# A nanobody against a nuclear transport factor 2 family protein

Our target today is a protein of the nuclear transport factor 2 family, from Actinomycetota. The site we will look at brings together a helix, several strands and the loops around them.

Here is the target: MSTRETVDRFLDALGRLEEHEEVDPLVELFADDVRVDTATATDALRGSDGARKLWQEDRELFRSVSSEFRNQVVEGDVAILEWQRTAEGQDGGDLSHPGVTVLEVDGDRIARFAVYFDAARLHVRKPG

And here is the starting binder, a nanobody: EVQLVESGGGLVQAGGSLRLSCVASGITDGGNIMAWYRQPPGNERDWVATISLLGGISADSVKGRFTVSRDNAKNTLYLQMNSLEPEDTATYYCWDKEEDIWGQGTLVTVSS

This is the structural model for those sequences.
Amino acid sequence: MSTRETVDRFLDALGRLEEHEEVDPLVELFADDVRVDTATATDALRGSDGARKLWQEDRELFRSVSSEFRNQVVEGDVAILEWQRTAEGQDGGDLSHPGVTVLEVDGDRIARFAVYFDAARLHVRKPG
Amino acid sequence: EVQLVESGGGLVQAGGSLRLSCVASGITDGGNIMAWYRQPPGNERDWVATISLLGGISADSVKGRFTVSRDNAKNTLYLQMNSLEPEDTATYYCWDKEEDIWGQGTLVTVSS
């Protein structure tokens, strides 16, 4: 399985998580010892069990969420995915913010997942 | 046993800034969803912000003035509060979703 094919499966699985709250297809793409880096923490999370909890609990924050991907670049075993995420919180609040995801692929599994965004932009703003 | 201890509250003038800390003991692997709530004097506890490792969300009332972050190596959740207003006066609490526990709170008083 090529890195591009793994990326395409990741995008499909993410869509299923967002639209249908199905976490398993996404987690199955991660290596058992996956490294997860986020803009909101200084240290990485490790392991697919932790990743499952993280993805499932993050989805539960939102009544609705949708990611739209703009640029996607795949070179060797690395993918860079630029996106815009829009969401409505369960308890109020809306957000719309850009970000970048880095995937490092080993074989047909994601060995590293990193997400970067400006944490100060996580608040809902009215248009204009 | 997991415990949460908030600190960093105090008296500050309107327009000022404070950084709150919430130190968690007994949490072993990070990734827990954590949140800040606040209780204004004489009122119910209100949600302020929630953080996960993939992102977070804040209440409209804090409109980009507050930033939540986490240092997993120190088991510490932060709330950076800028452009403080008298309406931000409250006791601020951190909350861990998995353990369903609260800290004892830290008082923030914003004078006009």
């Amino acid at each position: 399985m090529s890195t591009r094919e793994t990326v395409d499966r990741f995008l499909d699985a993410l869509g299923r998580l967002e639209e249908h709250e199905e976490v398993d297809p996404l987690v199955e793409l991660f290596a058992d010892d996956v490294r997860v880096d986020t803009a909101t923490a200084t240290d990485a999370l490790r392991g697919s069990d932790g990743a499952r909890k993280l993805w499932q609990e993050d989805r539960e924050l939102f009544r609705s969420v949708s990611s739209e991907f703009r640029n996607q670049v795949v070179e060797g075993d690395v993918a860079i995915l630029e996106w815009q995420r829009t969401a409505e919180g369960q308890d109020g609040g809306d957000l719309s913010h850009p970000g970048v995801t880095v995937l490092e692929v080993d074989g047909d599994r994601i060995a590293r997942f990193a997400v970067y965004f400006d944490a100060a932009r996580l608040h809902v703003r009215k248009p204009g | 046993e997991v415990q949460l201890v908030e600190s960093g509250g105090g008296l500050v003038q309107a327009g000022g800034s404070l950084r709150l800390s919430c130190v968690a003991s007994g949490i072993t692997d990070g990734g827990n969803i954590m949140a800040w709530y606040r209780q204004p004097p004489g009122n119910e506890r209100d949600w302020v912000a929630t953080i996960s490792l993939l992102g977070g969300i804040s209440a409209d009332s804090v409109k980009g003035r507050f930033t939540v972050s986490r240092d997993n190596a120190k088991n510490t959740l932060y709330l950076q509060m800028n452009s403080l207003e008298p309406e931000d006066t409250a006791t601020y609490y951190c909350w861990d979703k998995e353990e369903d526990i609260w800290g004892q709170g830290t008082l923030v008083t914003v004078s006009s």

Residues are numbered sequentially along each chain, without an antibody numbering scheme. Every structure and binding outcome you will hear about is a computed prediction; nothing has been measured. In each round, a script makes substitutions in the best design so far, which I call the parent.

## CDR2 and the pocket beside target Trp55

Round one combines T50Q, L54F and K97V. The binder's Thr50 has no steady contact, its Leu54 sits in a pocket of target Leu54, Trp55, Asp58 and Phe113, and its Lys97 forms a salt bridge with target Glu60. Following these substitutions, the binder is predicted to bind more weakly, so we keep the parent. The variant has no reliable placement. Crowding of the pocket and loss of the salt bridge are both plausible causes.

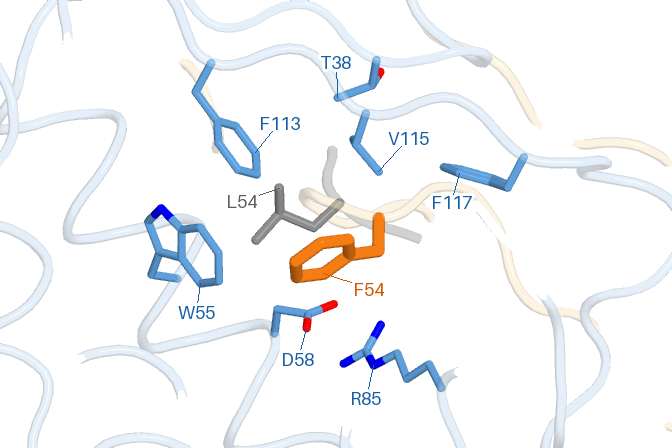
L54F near target Trp55, Asp58 and Phe113, with the old side chain gray, the new one orange and target residues blue. These views use one predicted model apiece and draw its polar contacts as dashes; some don't hold up in repeat predictions, and the text doesn't count them.

Round two brings L54R, G55N and S58T. Beside that pocket leucine, the binder's Gly55 grazes target Thr40, Phe117 and Leu122, while its Ser58 hydrogen-bonds to target His123. The bottom line is poorer predicted binding, again with an uncertain pose. Arginine may be costly to bury in a largely hydrophobic pocket, even with an aspartate nearby.

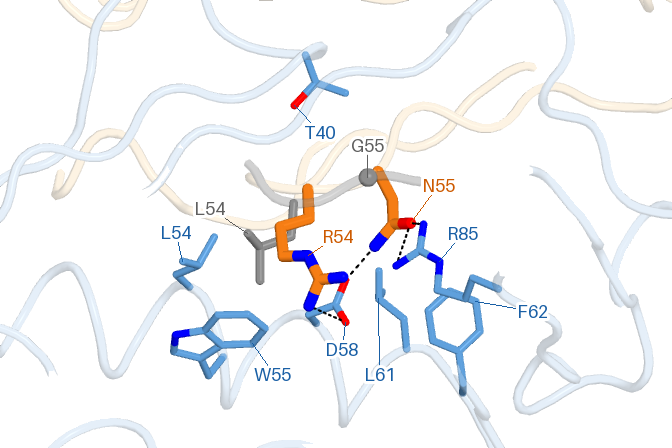
L54R and G55N near target Trp55, Asp58 and Leu61.

Round three tries I33Y, T50L and I57V. The binder's Ile33, in CDR1, rests against target Glu57 and Leu61, its Ile57 meets target Phe62, and its Thr50 is free. Under these substitutions, modelled binding is impaired. Valine might lose reach toward the phenylalanine, but without a dependable structure we cannot assign blame.

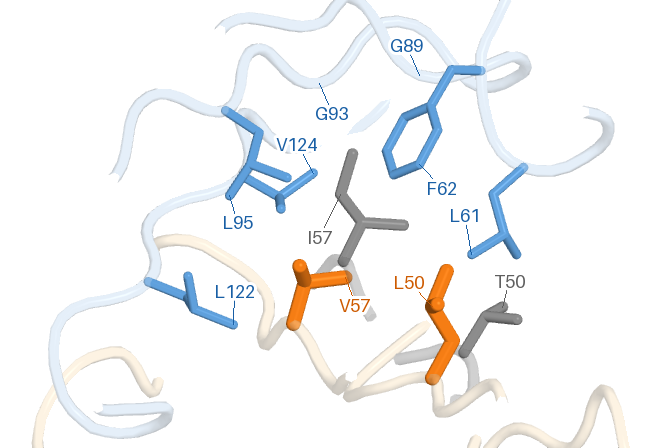
I57V and T50L near target Leu61, Phe62 and Leu95.

Round four changes three neighbours: I51N, S52K and L53T. The binder's Ile51 leans on target Thr40, and its Ser52 hydrogen-bonds to target Asp58. Its Leu53 touches target Leu45 and Leu54, with a backbone hydrogen bond to target Thr38. With this variant, binding is expected to decrease. No clear pose emerges; perhaps the loop suffers from trading two hydrophobic side chains for polar ones.

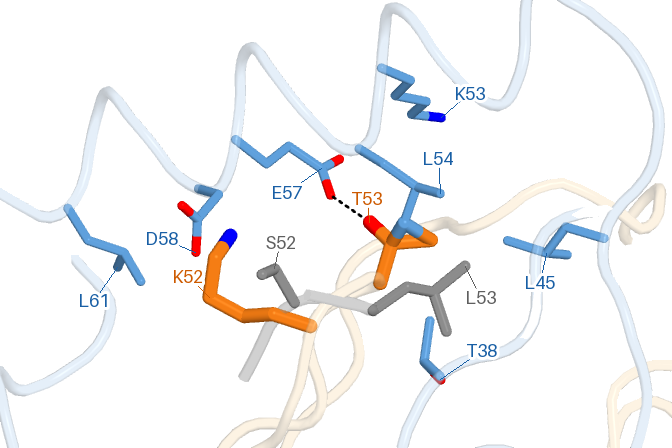
L53T and S52K near target Thr38, Leu54 and Asp58.

## The helix face, from target Lys53 to Leu61

Round five, still on the starting design, is E98D. This CDR3 glutamate forms a salt bridge with target Lys53. The predicted effect on target engagement is negligible, and the parent stays. Aspartate keeps the bridge, which probably explains the tie, though it lies near the like charge of target Glu57. Elsewhere, one backbone hydrogen bond is traded for another.

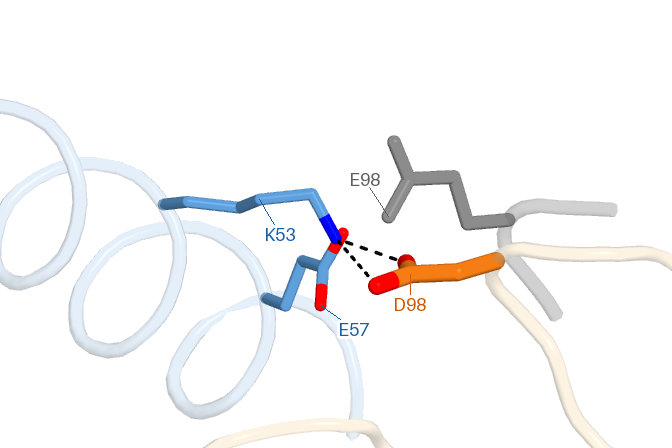
E98D beside target Lys53 and Glu57.

Round six is I33F, replacing the binder's isoleucine against target Glu57 and Leu61. Following I33F, the binder is predicted to bind about as strongly as before. The pose is uncertain, however, so we cannot say where the ring goes, and we do not keep it.

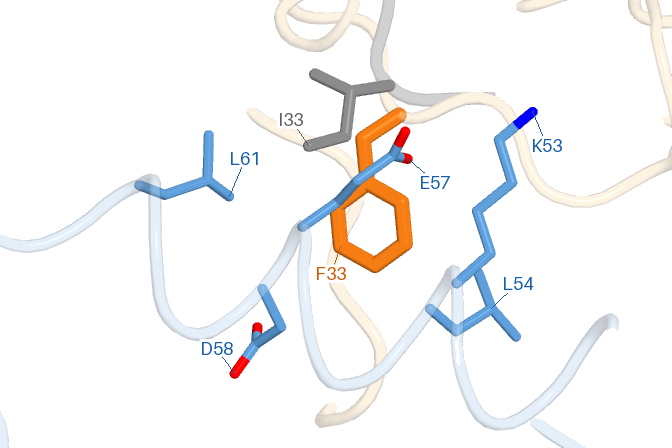
I33F near target Leu54, Glu57 and Leu61.

Round seven removes that same side chain with I33G. The bottom line is that predicted binding is essentially unaffected, and the parent stays. A tie for both a ring and a glycine suggests a tolerant position, but neither variant is placed convincingly, so hold that conclusion loosely.

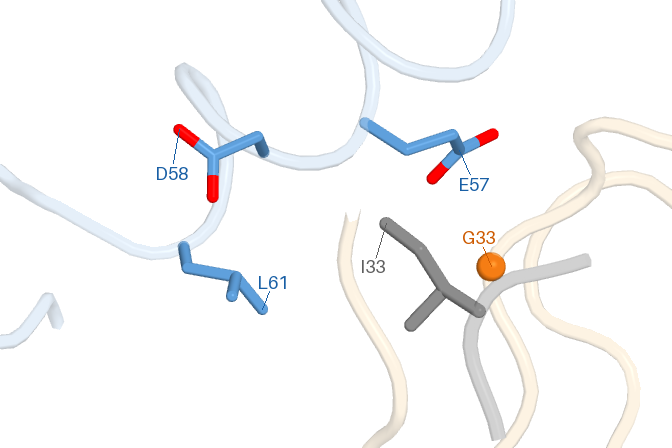
I33G near target Glu57, Asp58 and Leu61.

## The tip of CDR2 and its surroundings

Round eight combines L54M, G56I and E98D. The binder's Leu54 occupies the pocket, its Gly56 only brushes target Leu122, and its Glu98 pairs with target Lys53. Under these substitutions, predicted binding is greatly improved, and this becomes the parent. The binder shifts. Its Met54 keeps the pocket contacts and adds target Thr38, while its Ile56 covers target Thr40, Ala119 and Leu122. Its Asp98 keeps the salt bridge. Since E98D alone was neutral, added hydrophobic contact from CDR2 is the likelier explanation, though this round cannot divide the credit.

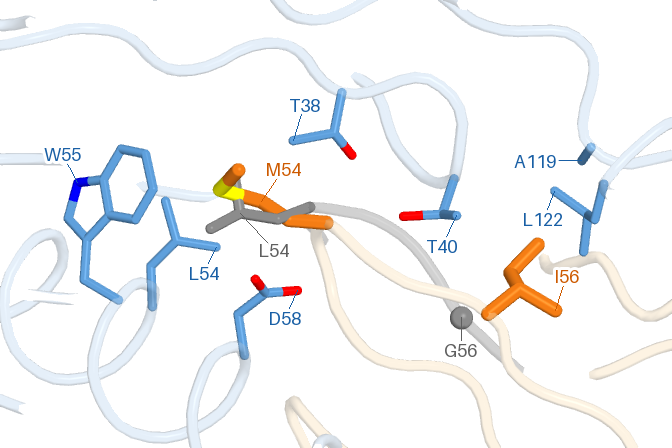
L54M and G56I among target Thr38, Trp55, Ala119 and Leu122.

Round nine makes N32Y, I56Q and S58H. The binder's Asn32 touches target Lys53 and hydrogen-bonds to target Glu57, its Ile56 covers the patch we just saw, and its Ser58 skims target Gly93 and Asp94. With this variant, binding is expected to fall sharply. The tyrosine lies against target Leu45, Lys53 and Leu54 without that hydrogen bond, and the histidine makes little contact. The glutamine leaves the patch, so lost hydrophobic cover may be part of the cost.

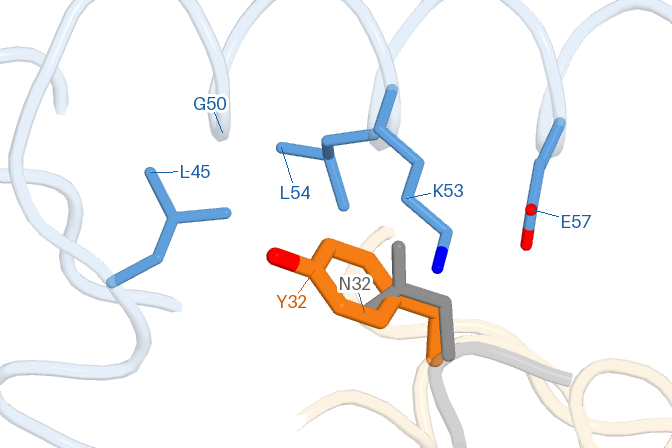
N32Y near target Leu45, Lys53 and Glu57.

Round ten is T50K, S52N and S58N. The binder's Thr50 and Ser52 both contact target Leu61, and the serine hydrogen-bonds to target Asp58 and, through its backbone, Thr40. The binder's Ser58 remains peripheral. The computed effect on target engagement is a large reduction, with no trustworthy pose. Larger polar side chains may fit badly beside that leucine.

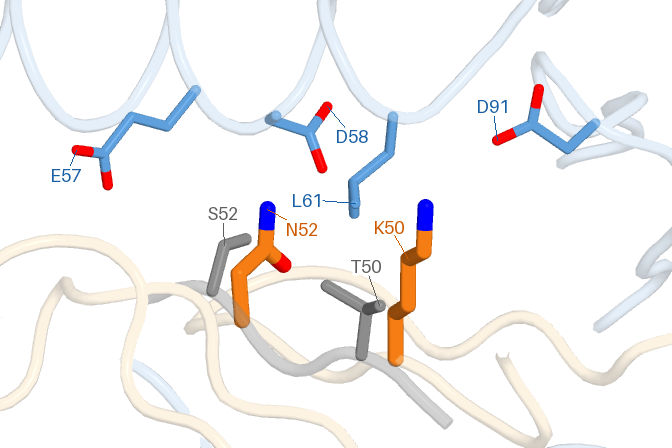
S52N and T50K near target Asp58 and Leu61.

Round eleven makes the single reversion M54L. The binder's methionine currently touches target Thr38, Leu54, Trp55, Asp58 and Phe113. Following M54L, the binder is predicted to bind more weakly, so methionine stays. Leucine loses target Thr38 and Phe113. In this parent, the longer, more flexible side chain seems to fill the pocket better.

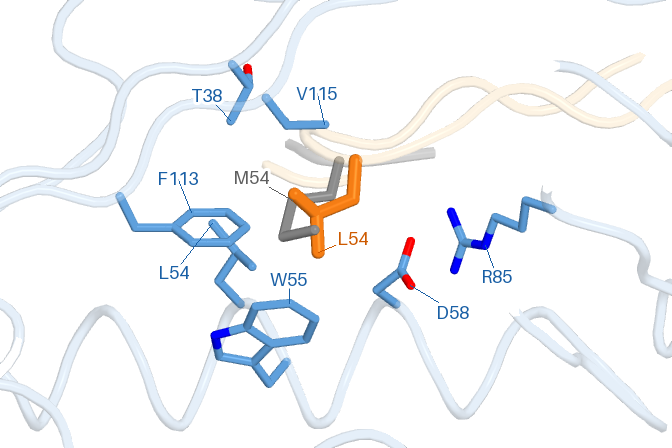
M54L among target Thr38, Trp55 and Phe113.

Round twelve brings N32R, M54H and G55Y. The binder's Asn32 bonds to target Glu57, its Met54 fills the pocket, and its Gly55 lies lightly against target Thr40, Asp58 and Leu61. The bottom line is poorer modelled binding. The histidine hydrogen-bonds to target Asp58 but misses Phe113, and the arginine makes only glancing contact. The tyrosine reaches widely, including target Phe62, His97 and Phe117. Yet the pose shifts: the binder's Ile56 loses target Ala119 and Leu122, and its Ile57 loses target Phe62. The ring may gain its contacts at its neighbours' expense.

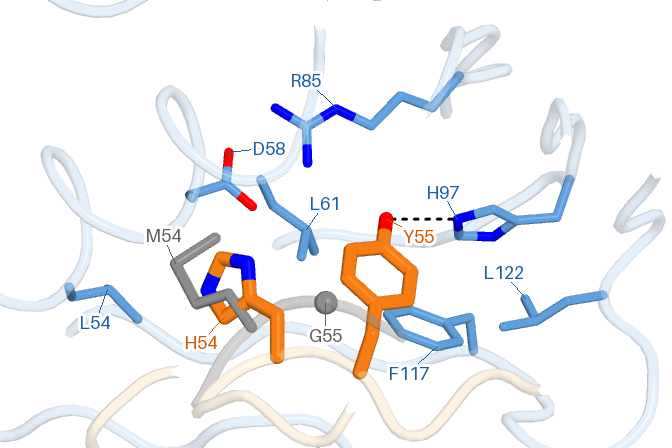
M54H and G55Y near target Asp58, Leu61, His97 and Phe117.

Round thirteen changes that same lightly touching glycine alone, with G55A. Under this substitution, predicted binding is improved, and we have a new parent. The alanine just reaches target Asp58, Leu61, Phe62, Arg85 and Phe117. Such faint contacts explain little by themselves; the methyl may fill a small gap or steady the loop.

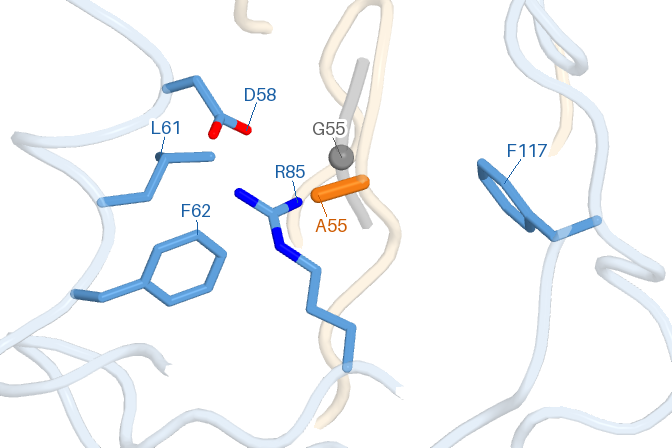
G55A near target Leu61, Phe62, Arg85 and Phe117.

Round fourteen is L53P. The binder's Leu53 touches target Ala44 and Leu54, and its backbone hydrogen-bonds to target Thr38 and Thr40. With proline here, binding is expected to increase, and we carry it forward. Both backbone bonds survive, and the ring nestles against target Thr38, Leu45 and Leu54. The binder's Asn32 lets go of target Glu57, while its Gly31 gains a backbone bond to target Lys53. Proline restricts the backbone, so it may hold the loop in a shape that already fits.

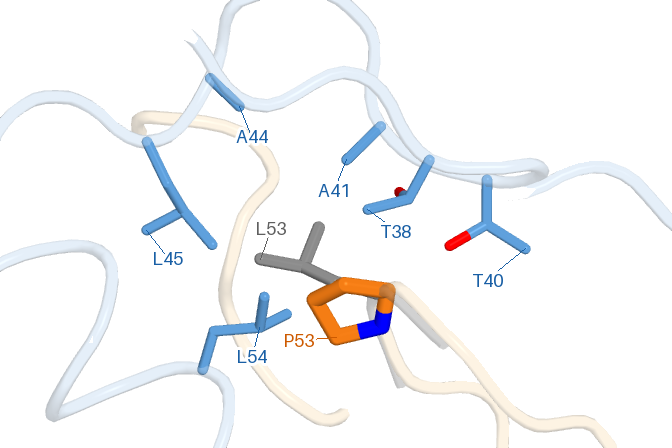
L53P beside target Thr38, Thr40, Leu45 and Leu54.

Round fifteen tries P53Q, M54R and A55R. These replace the binder's proline against target Thr38, its pocket methionine, whose backbone now bonds to target Arg85, and its alanine near that same arginine. The predicted effect on target engagement is a severe drop, and the placement is unreliable. Two bulky positive residues in a tight, largely hydrophobic space beside target Arg85 are a likely problem, as is losing the proline.

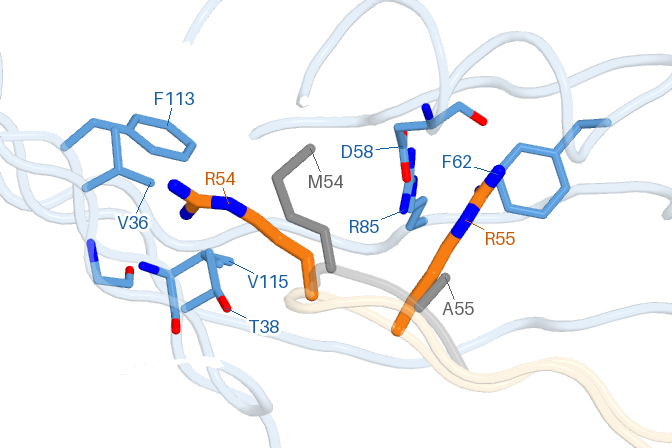
M54R and A55R, laid onto the parent's pose, near target Asp58, Arg85 and Phe113.

Round sixteen combines S52A, I57L and S58Y. The binder's Ser52 now bonds only through its backbone, to target Thr40. Its Ile57 contacts target Gly93 and Leu95, and its Ser58 grazes target Gly93. Following these substitutions, the binder is predicted to bind more strongly, and all three enter the parent. The alanine keeps the backbone bond, the leucine meets target Phe62, Asp94 and Leu95, and the tyrosine rests on target Leu122. Broader hydrophobic cover probably helps, but no substitution is tested alone.

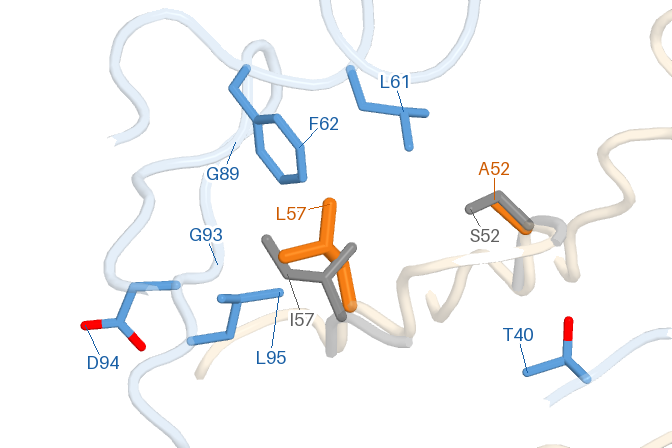
I57L and S52A near target Thr40, Phe62 and Leu95.

## The rim and the pocket

Round seventeen is D29S, in CDR1, where the aspartate scarcely reaches target Leu45. The bottom line is no real change in predicted binding, so the parent stays. Serine adds a hydrogen bond to the backbone of target Ala44, but at the rim such a bond may simply replace one with water.

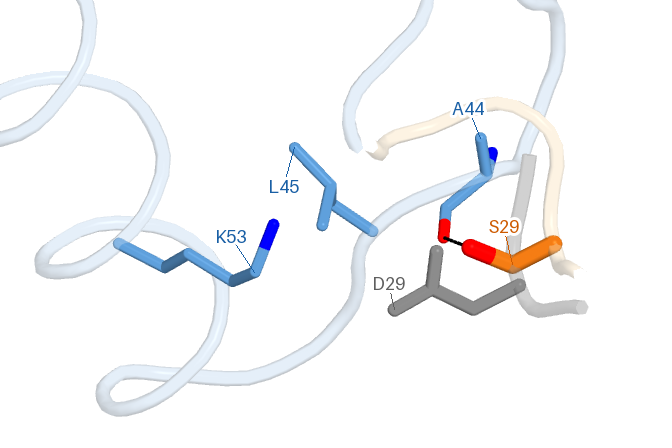
D29S near target Ala44 and Leu45.

Round eighteen revisits M54L, with the methionine's pocket now including target Val115. Under this substitution, modelled binding is preserved, and we retain methionine. This time leucine makes the same pocket contacts, including target Thr38 and Phe113. The remodelled loop presumably seats it better than in round eleven, so methionine's advantage depends on its neighbours.

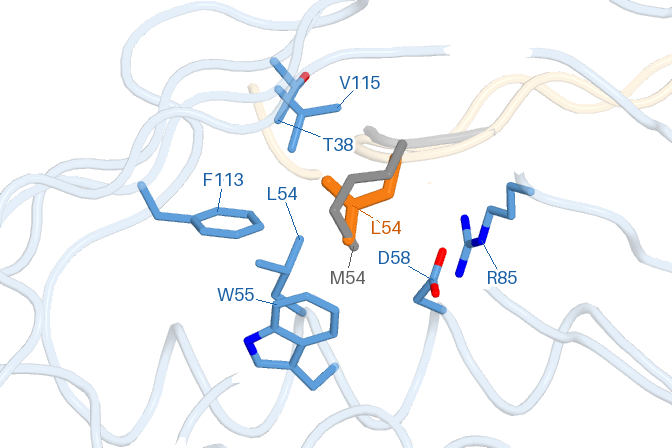
M54L among target Thr38, Trp55, Phe113 and Val115.

Round nineteen is T50V, at a binder threonine that only skims target Leu61. With valine, binding is expected to stay level, and the parent stands. The similarly shaped side chain touches just as lightly, which probably explains the tie, although the binder's Trp47 gains a hydrogen bond to the backbone of target Asp91.

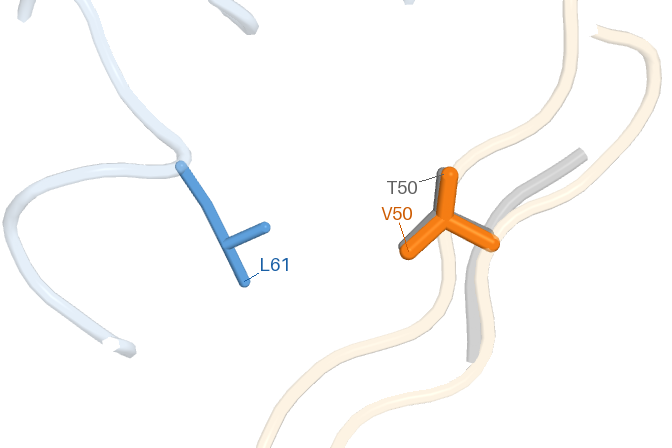
T50V beside target Leu61.

## What this target wants

The best design comes from round sixteen and carries S52A, L53P, L54M, G55A, G56I, I57L, S58Y and E98D. It is predicted to bind far better than the start, with a confidently modelled interface.

Here is its sequence: EVQLVESGGGLVQAGGSLRLSCVASGITDGGNIMAWYRQPPGNERDWVATIAPMAILYADSVKGRFTVSRDNAKNTLYLQMNSLEPEDTATYYCWDKDEDIWGQGTLVTVSS

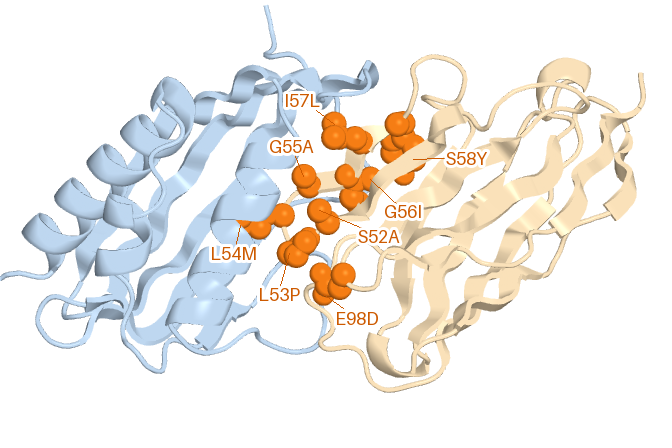
The final complex, with the target pale blue, the binder pale orange and side chains that differ from the start as orange spheres.

The predictions favor an interface carried by a largely hydrophobic CDR2. Binder position 54 wants an aliphatic side chain in the pocket around target Trp55 and Phe113: methionine, or leucine once the surrounding loop suits it. They favor proline at binder position 53 and alanine at 55, with small alanine accepted at 52 and backbone hydrogen bonds to target Thr38, Thr40 and Arg85.

Around that core, with less certainty about individual credit, they favor binder Ile56 over target Ala119 and Leu122, binder Leu57 against target Phe62 and Leu95, and binder Tyr58 on target Leu122. Charges sit toward the edge, where either acidic residue at binder position 98 pairs with target Lys53, and the binder's Lys97 and Lys63 pair with target Glu57 and Asp94.

Finally, the predictions argue against arginine or rings at binder position 54, bulk at 55, and larger polar side chains at 52 and 56, although all of those were tried only alongside other substitutions.